The target was a bacterial ParA family protein, one of a group of ATPases best known for helping to partition plasmids and chromosomes. The site addressed here is mostly helical, and it poses a mixed chemical problem. Pro107, Ile110, Ile114, Val146, Ala149, Leu150 and Ala153 offer a nonpolar surface, yet Arg142 and Arg145 bring positive charge, Glu111 brings negative charge, and Gln148 and Gln152 are polar. A binder must cover the greasy part without leaving the charged groups unanswered.

The binder was a nanobody, which can reach its target through three variable loops (CDR1, CDR2 and CDR3) and some framework residues. Each mutant was compared with the running best, meaning the best design found up to that point. Nothing was measured in a binding assay: structures and effects alike are the output of a structure prediction model.

Target sequence: MIIVVLSFKGGVAKTITAIHIAESLSKHRGRRVVLGDGDAIRTALNWYKRGLAANHNVGFTVFDGDEQPPDGFTDLVIDTPGNPNEVELTQLANAADFLIIPTSCSPAAIEATIQTLTQFNELTPDRYRVLLSLVPPRPSRRGERVQQALVQASIPTFTQAIQRRDCYLDAELSGCTVSMLSGKAAAGAAAEWESVGAELWKLTKSFR

Starting nanobody sequence: EVQLVESGGGLVQAGGSLRLSCVASGIILRNHLVAWYRQPPGNERDWVATIYVALTGYADSVKGRFTVSRDNAKNTLYLQMNSLEPEDTATYYCWDEDSEIWGQGTLVTVSS

Here is the predicted structure of the unmutated complex.
Amino acid sequence: MIIVVLSFKGGVAKTITAIHIAESLSKHRGRRVVLGDGDAIRTALNWYKRGLAANHNVGFTVFDGDEQPPDGFTDLVIDTPGNPNEVELTQLANAADFLIIPTSCSPAAIEATIQTLTQFNELTPDRYRVLLSLVPPRPSRRGERVQQALVQASIPTFTQAIQRRDCYLDAELSGCTVSMLSGKAAAGAAAEWESVGAELWKLTKSFR
Amino acid sequence: EVQLVESGGGLVQAGGSLRLSCVASGIILRNHLVAWYRQPPGNERDWVATIYVALTGYADSVKGRFTVSRDNAKNTLYLQMNSLEPEDTATYYCWDEDSEIWGQGTLVTVSS
């Protein structure tokens, strides 16, 4: 199946989302996952190369999105350039089986996401999920309140939000995922992605 | 000095309506996550409603009866409370998540 990760605002953890979604899919039996890096600076591809040099096995391969995907994959995850115009969004919606739209809790990210999704009527609610990312840690309730408000606005949203954590910086530098790091913060991050991945797996059953 | 000042509380009969106001000074609420909470007598402070950008959210107990709104020109948050019930009796507080400041509260009493 083809999973597209896209955003309407920078700084929403789009590439981190693509990486950890690809990892989650790769853990299912019989799945061969490839991640296409469509980002202008090739953040995911550079991360992958660092991981190979450090002998990390992330369970999927990353390729340059300007090239043909490797043969024999079951699942393609695409990390898009971000901020698509209306034509680009239509093309992505037609090409994807499912779209994942990370957004942070910032006013600009929320506004951009809501405005685009309410104006773009080519996506049915079964074809995408918003993922709330970079959620401030407790005691802040911002993530919970924004999640509740998105749901009450009938915007399809993952039940699990992704908390802002410094361990993502360590994973990026090391060329690994948070599931491969030790410590309480990394374990919490890994558990969040397991929950998102389980929900995604259920939502995408019809595309397998 | 940052302050939130609630007003509009009072005594009302069941089935009635009230509009609460929360005026902010020293900050601009326009892009803040702002909420109403209430504390019934002898109970904990409970979330009631949130407004953030174009989003609003409500507790199940008030959904369809209460409406949160904001007037950016007046830097004021509102809570319109309709079809009031005795269980709505509480001190109502406004909360600004961004500055982490509470208002002083305004008492609402709903009589049978």

### Mutant 1: Leu55Tyr + Tyr58Arg

Leu55Tyr + Tyr58Arg vs. the running best (predicted binding): large advantage to the running best, which was still the starting design. Both positions are in CDR2. Leu55 had packed against target Ile110, Ile114, Ala149 and Leu150, while Tyr58 hydrogen-bonded to target Gln152 through its own backbone. The model could not place either replacement reliably. Tyrosine's added bulk and polar hydroxyl may have suited the nonpolar pocket around residue 55 poorly, but the two changes were not separated.

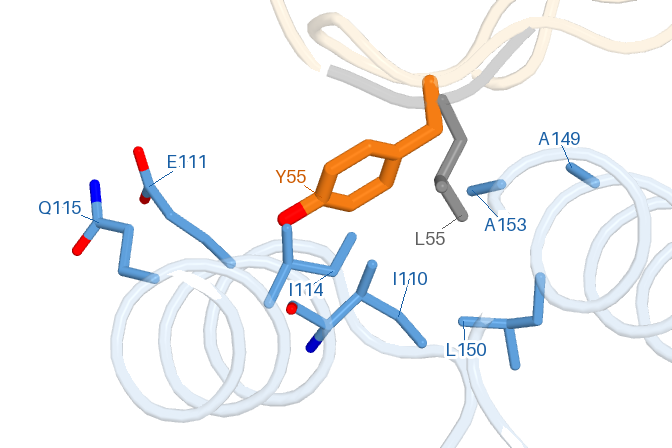
Binder change Leu55Tyr, laid onto the earlier design's pose, near target Ile110, Glu111, Ile114, Gln115, Ala149, Leu150 and Ala153, with the old side chain gray, the new one orange and the target's residues blue. In every panel, a dashed line is a polar contact in that particular model; the discussion ignores those that don't recur across predictions.

### Mutant 2: Tyr52Ile + Glu97Asp

From what the model says, Tyr52Ile + Glu97Asp likely enhances binding, and this mutant became the running best. In CDR2, Tyr52 had hydrogen-bonded to target Arg142 and the backbone of Cys105, and had packed on Cys105, Pro107 and Val146. Ile52 gave up those hydrogen bonds and packed on Ile110 and Val146. In CDR3, Glu97 had hydrogen-bonded to Ser140 and the backbone of Arg141; Asp97 instead formed a salt bridge with Arg142. A nonpolar side chain beside Ile110 and Val146 is a plausible benefit, though either change could have driven the gain.

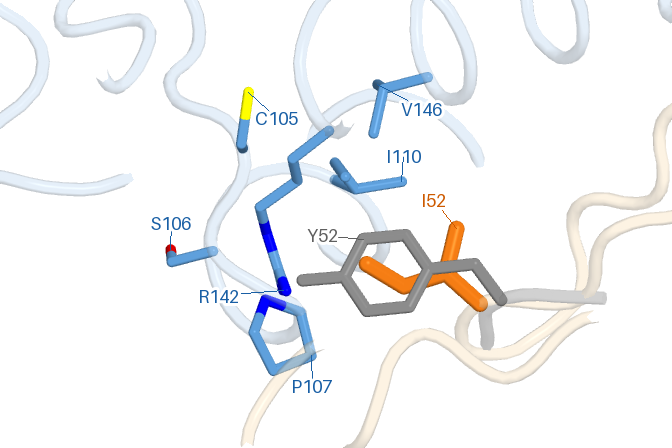
Binder change Tyr52Ile near target Cys105, Ser106, Pro107, Ile110, Arg142 and Val146.

### Mutant 3: Val53His + Gly57Ser

Provided Val53His + Gly57Ser is present, the binder's hold on the target is predicted to loosen greatly, so the running best stood. Both changes are in CDR2. His53 kept Val53's packing on target Pro107 and Glu111, and added contact with Ile110 and a hydrogen bond to the backbone of Pro107. Ser57 packed on Gln148, Ala149 and Gln152, where Gly57 had made only marginal contact. The one listed loss was Leu55's packing on Ile110. These contacts do not account for so large a drop.

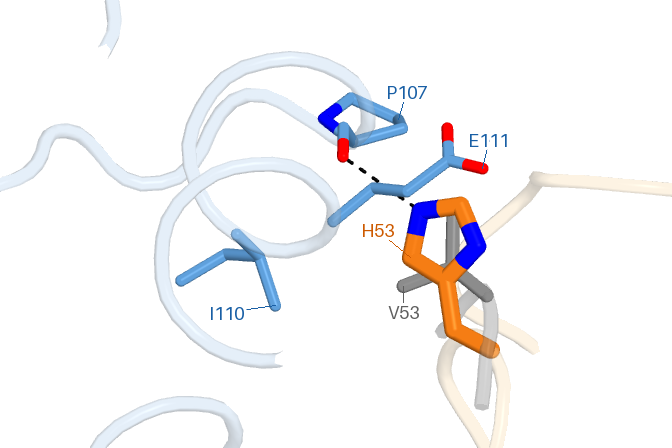
Binder change Val53His near target Pro107, Ile110 and Glu111.

### Mutant 4: Asn31Arg + Asp98Ser

Asn31Arg + Asp98Ser vs. the running best (predicted binding): large advantage to the running best, which was retained. Asn31, in CDR1, had packed on target Pro107. Asp98, in CDR3, had formed a salt bridge with target Arg142. Neither new residue settled into a trustworthy position. Serine carries no charge and cannot replace that salt bridge, which probably contributed; the share owed to Arg31 is unknown.

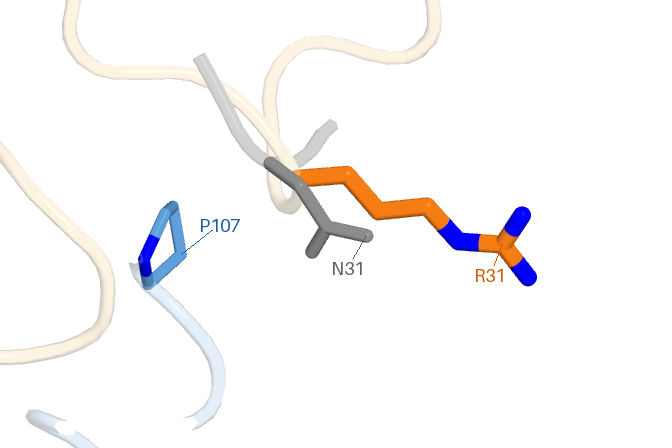
Binder change Asn31Arg near target Pro107.

### Mutant 5: Gly57Val + Asp97Tyr

From what the model says, Gly57Val + Asp97Tyr likely diminishes binding, and by a wide margin; the running best was unchanged. Gly57, in CDR2, had lain at the edge of contact with target Ala149 and Gln152. Asp97, in CDR3, had held a salt bridge with target Arg142. The prediction gave no dependable placement for Val57 or Tyr97. Loss of the negative charge opposite Arg142 is a likely factor, but the bulkier residue at 57 may also have mattered.

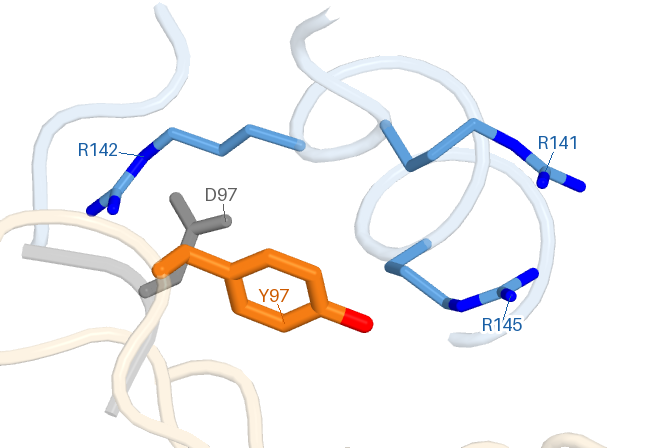
Binder change Asp97Tyr, laid onto the earlier design's pose, near target Arg141, Arg142 and Arg145.

### Mutant 6: Thr50Val + Tyr58Trp

Provided Thr50Val + Tyr58Trp is present, the binder's hold on the target is predicted to stay about the same, and the running best was kept. In CDR2, Val50 packed on target Arg145 just as Thr50 had. Trp58 retained the backbone hydrogen bond to Gln152, added one to Gln148 and packed on Gln152. Elsewhere, Ile52 gained contact with Pro107 while Leu55 lost contact with Ile114. The close result fits an interface whose main contacts survived.

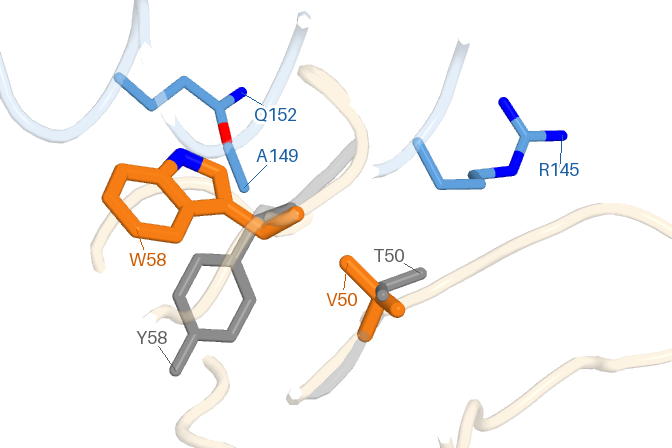
Binder changes Tyr58Trp and Thr50Val near target Arg145, Ala149 and Gln152.

### Mutant 7: Asn31Lys + Leu55Ile

Asn31Lys + Leu55Ile vs. the running best (predicted binding): advantage to the variant, which became the running best. In CDR1, Lys31 only grazed target Pro107, on which Asn31 had packed. In CDR2, Ile55 kept Leu55's packing on Ala149 and Leu150, dropped Ile110 and Ile114, and reached Ala153. Ile52 also gained Pro107. Isoleucine preserved a nonpolar side chain in a nonpolar pocket, but the contacts do not show which change brought the improvement.

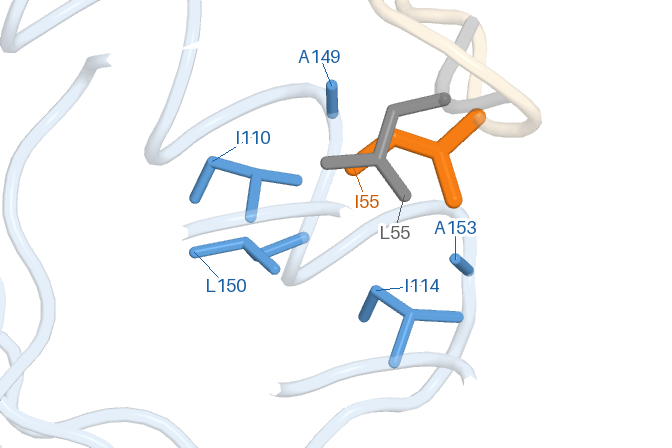
Binder change Leu55Ile near target Ile110, Ile114, Ala149, Leu150 and Ala153.

### Mutant 8: Thr50Ser + Thr56Ile + Asp97Asn

From what the model says, Thr50Ser + Thr56Ile + Asp97Asn likely diminishes binding severely, and the running best stood. In CDR2, Thr50 had made slight contact with target Arg145, and Thr56 with Ala149 and Gln152. Asp97, in CDR3, had packed on Arg142 and formed a salt bridge with it. None of the three replacements could be positioned with confidence. Asparagine is close to aspartate in size but lacks its charge, so the lost salt bridge is a reasonable suspect, though not an isolated one.

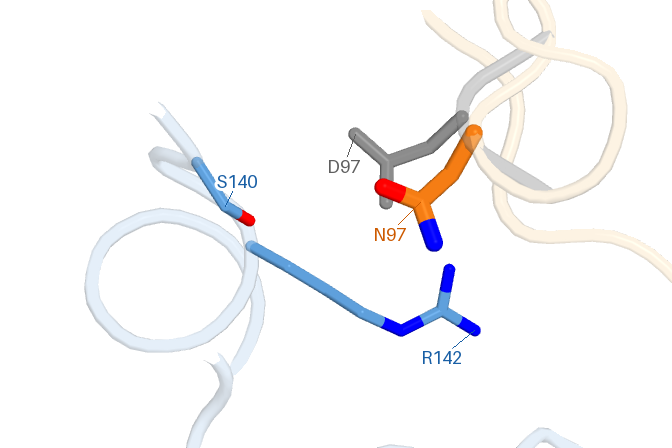
Binder change Asp97Asn, laid onto the earlier design's pose, near target Ser140 and Arg142.

### Mutant 9: Thr50Met + Ile52Phe

Provided Thr50Met + Ile52Phe is present, the binder's hold on the target is predicted to loosen greatly, leaving the running best in place. Both CDR2 residues actually gained contacts. Met50 packed on target Arg145, Val146 and Ala149, and Phe52 on Cys105, Pro107, Ile110 and Val146. Ile55 lost its contact with Ala153. The larger side chains may have crowded the site, but the listed contacts alone do not explain the result.

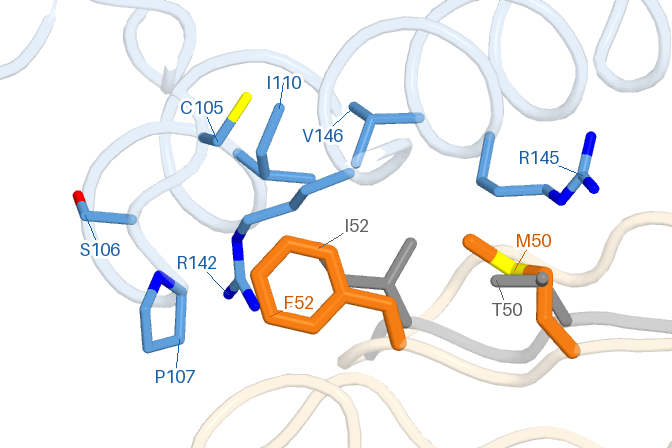
Binder changes Ile52Phe and Thr50Met near target Cys105, Ser106, Pro107, Ile110, Arg142, Arg145 and Val146.

### Mutant 10: Ile55Thr + Tyr58Gly + Asp98Asn

Ile55Thr + Tyr58Gly + Asp98Asn vs. the running best (predicted binding): large advantage to the running best, which was carried on. In CDR2, Ile55 had packed on target Ala149, Leu150 and Ala153, and Tyr58 had supplied a backbone hydrogen bond to Gln152. In CDR3, Asp98 had paired with Arg142. All three new residues were left without a reliable pose. Threonine is more polar than isoleucine and asparagine is uncharged, so both may have hurt; the mutant cannot apportion the blame.

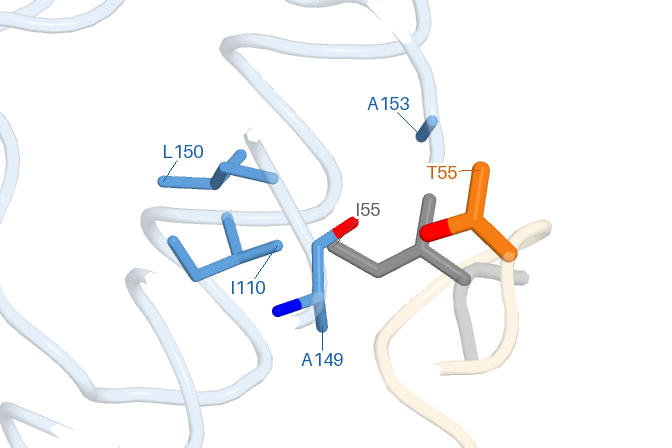
Binder change Ile55Thr, laid onto the earlier design's pose, near target Ile110, Ala149, Leu150 and Ala153.

### Mutant 11: Arg30Tyr + Tyr58Ser

From what the model says, Arg30Tyr + Tyr58Ser likely has no real effect on binding, and the running best was not replaced. In CDR1, Arg30 had scarcely met target Glu111, whereas Tyr30 packed on it and hydrogen-bonded to it. In CDR2, Ser58 kept the backbone hydrogen bond to Gln152 that Tyr58 had made. That bond does not depend on a large side chain, which may be why serine was tolerated.

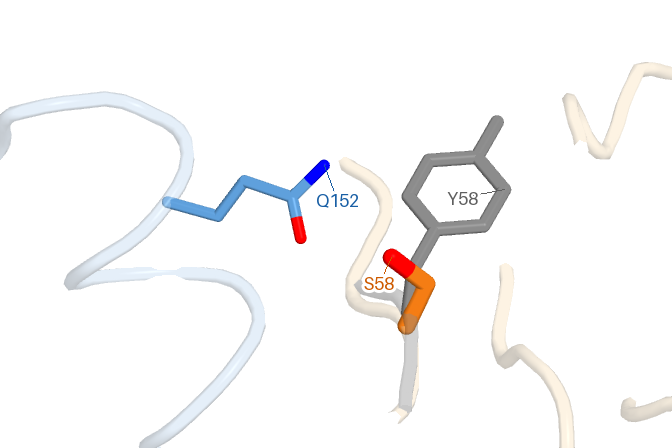
Binder change Tyr58Ser near target Gln152.

### Mutant 12: Ile52Thr + Tyr58Trp

Provided Ile52Thr + Tyr58Trp is present, the binder's hold on the target is predicted to loosen greatly, and the running best remained. In CDR2, Ile52 had packed on target Pro107 and Ile110, and Tyr58 had made its backbone hydrogen bond to Gln152. Neither substitute was placed convincingly. Trp58 had cost little beside Thr50Val in an earlier background, so suspicion falls on Thr52, whose polar hydroxyl suits this nonpolar contact less well.

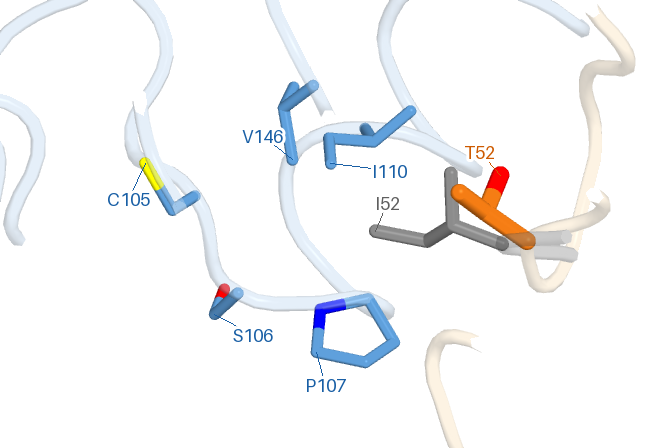
Binder change Ile52Thr near target Cys105, Ser106, Pro107, Ile110 and Val146.

### Mutant 13: Ile52Val + Asp97Ser

Ile52Val + Asp97Ser vs. the running best (predicted binding): large advantage to the running best, which held its place. Ile52, in CDR2, had packed on target Pro107 and Ile110; Asp97, in CDR3, had packed on Arg142 and formed a salt bridge with it. The model was unsure where both replacements sat. Valine is only slightly smaller than isoleucine, whereas serine removes a charge, so Asp97Ser is the likelier cause, though this was not tested alone.

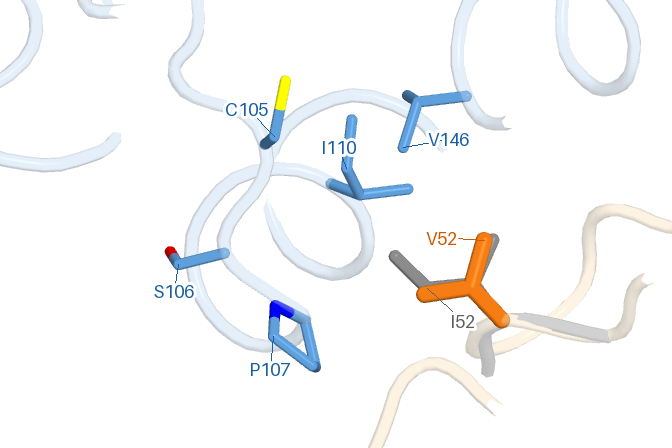
Binder change Ile52Val, laid onto the earlier design's pose, near target Cys105, Ser106, Pro107, Ile110 and Val146.

### Mutant 14: Arg30Glu + Ala54Thr + Gly57Ala

From what the model says, Arg30Glu + Ala54Thr + Gly57Ala likely enhances binding, and this mutant became the running best. In CDR1, Glu30 made no lasting contact, but neighboring Lys31 now packed on target Glu111 and formed a salt bridge with it. In CDR2, Thr54 just reached Ile114, Ala57 packed on Gln148 and Ala149, and Val53 gained Ile110, while Ile52 lost Pro107. The new pairing of opposite charges at Glu111 probably helped, but the three changes were not separated.

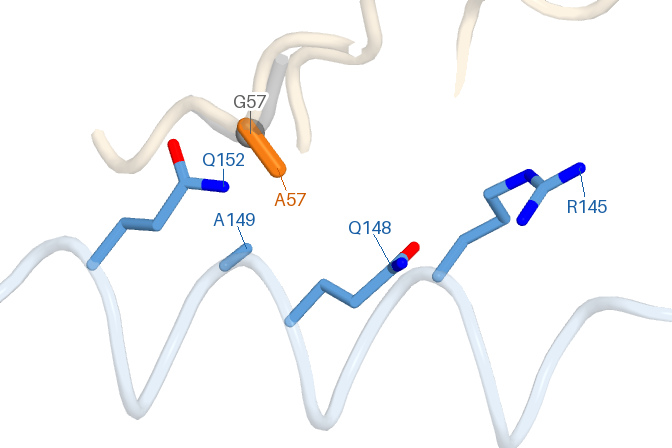
Binder change Gly57Ala near target Arg145, Gln148, Ala149 and Gln152.

### Mutant 15: Leu33Gln + Asp97Met

Provided Leu33Gln + Asp97Met is present, the binder's hold on the target is predicted to loosen greatly, and the running best was kept. Leu33, in CDR1, had packed on target Arg142, the same residue that Asp97, in CDR3, engaged by packing and a salt bridge. No firm position emerged for either new side chain. Methionine cannot supply the lost negative charge, a likely part of the problem; the effect of Gln33 remains unresolved.

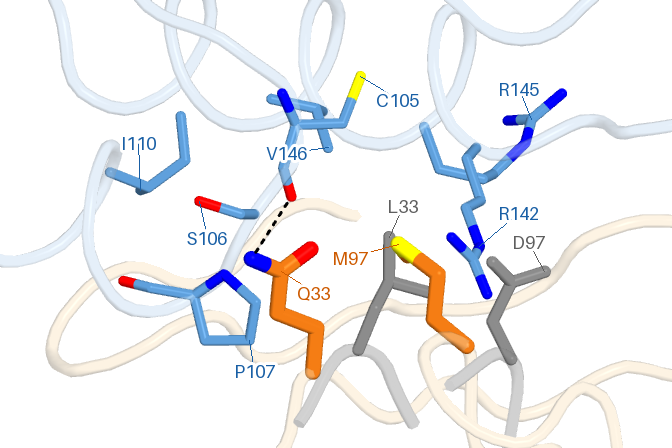
Binder changes Leu33Gln and Asp97Met near target Cys105, Ser106, Pro107, Ile110, Arg142, Arg145 and Val146.

### The final design

The best design overall was mutant 14. It carried Arg30Glu, Asn31Lys, Tyr52Ile, Ala54Thr, Leu55Ile, Gly57Ala and Glu97Asp, and was predicted to bind far better than the starting design, with a confidently modelled interface.

Final nanobody sequence: EVQLVESGGGLVQAGGSLRLSCVASGIILEKHLVAWYRQPPGNERDWVATIIVTITAYADSVKGRFTVSRDNAKNTLYLQMNSLEPEDTATYYCWDDDSEIWGQGTLVTVSS

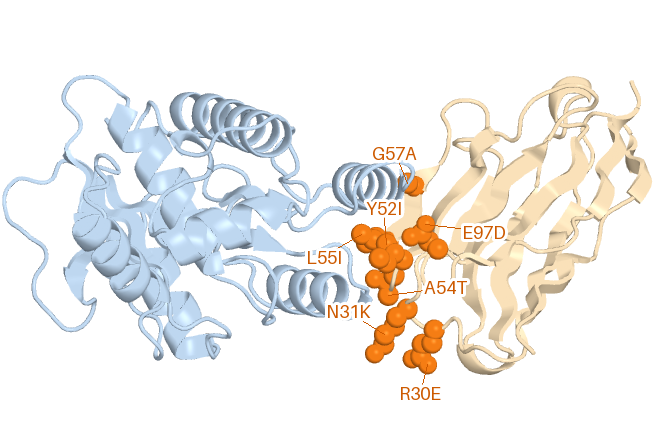
The whole final complex, with the target in pale blue, the binder in pale orange and the side chains that differ from the start as orange spheres.

### What this target wants from a binder

The predictions favor negative charge in CDR3 facing target Arg142. Asp97 and Asp98 both formed salt bridges there, and every mutant that replaced either with an uncharged residue fell far behind, though always alongside another change.

They also favor medium-sized, nonpolar side chains in CDR2. Ile55 suits the pocket formed by Ile114, Ala149, Leu150 and Ala153; tyrosine and threonine there appeared only in mutants that fared badly. Ile52 suits Ile110, and mutants with phenylalanine, threonine or valine in its place did poorly, though the valine result is clouded by the loss of Asp97. Val53 is best left alone on present evidence, as its one replacement, histidine, came in a much weaker mutant.

In CDR1, Lys31 can answer Glu111, while Leu33 packs on Arg142. Framework Trp47, never varied, covers Arg145 and Gln148. Position 57 seems to want a small residue: alanine appeared in a favored mutant, serine and valine in poor ones. Position 58 matters mainly for its backbone hydrogen bond to Gln152, so tryptophan and serine could be tolerated.

The things to avoid are uncharged residues opposite Arg142, polar groups in the nonpolar pocket, and trust in contact gains alone, since some mutants gained contacts and were still predicted to bind far worse.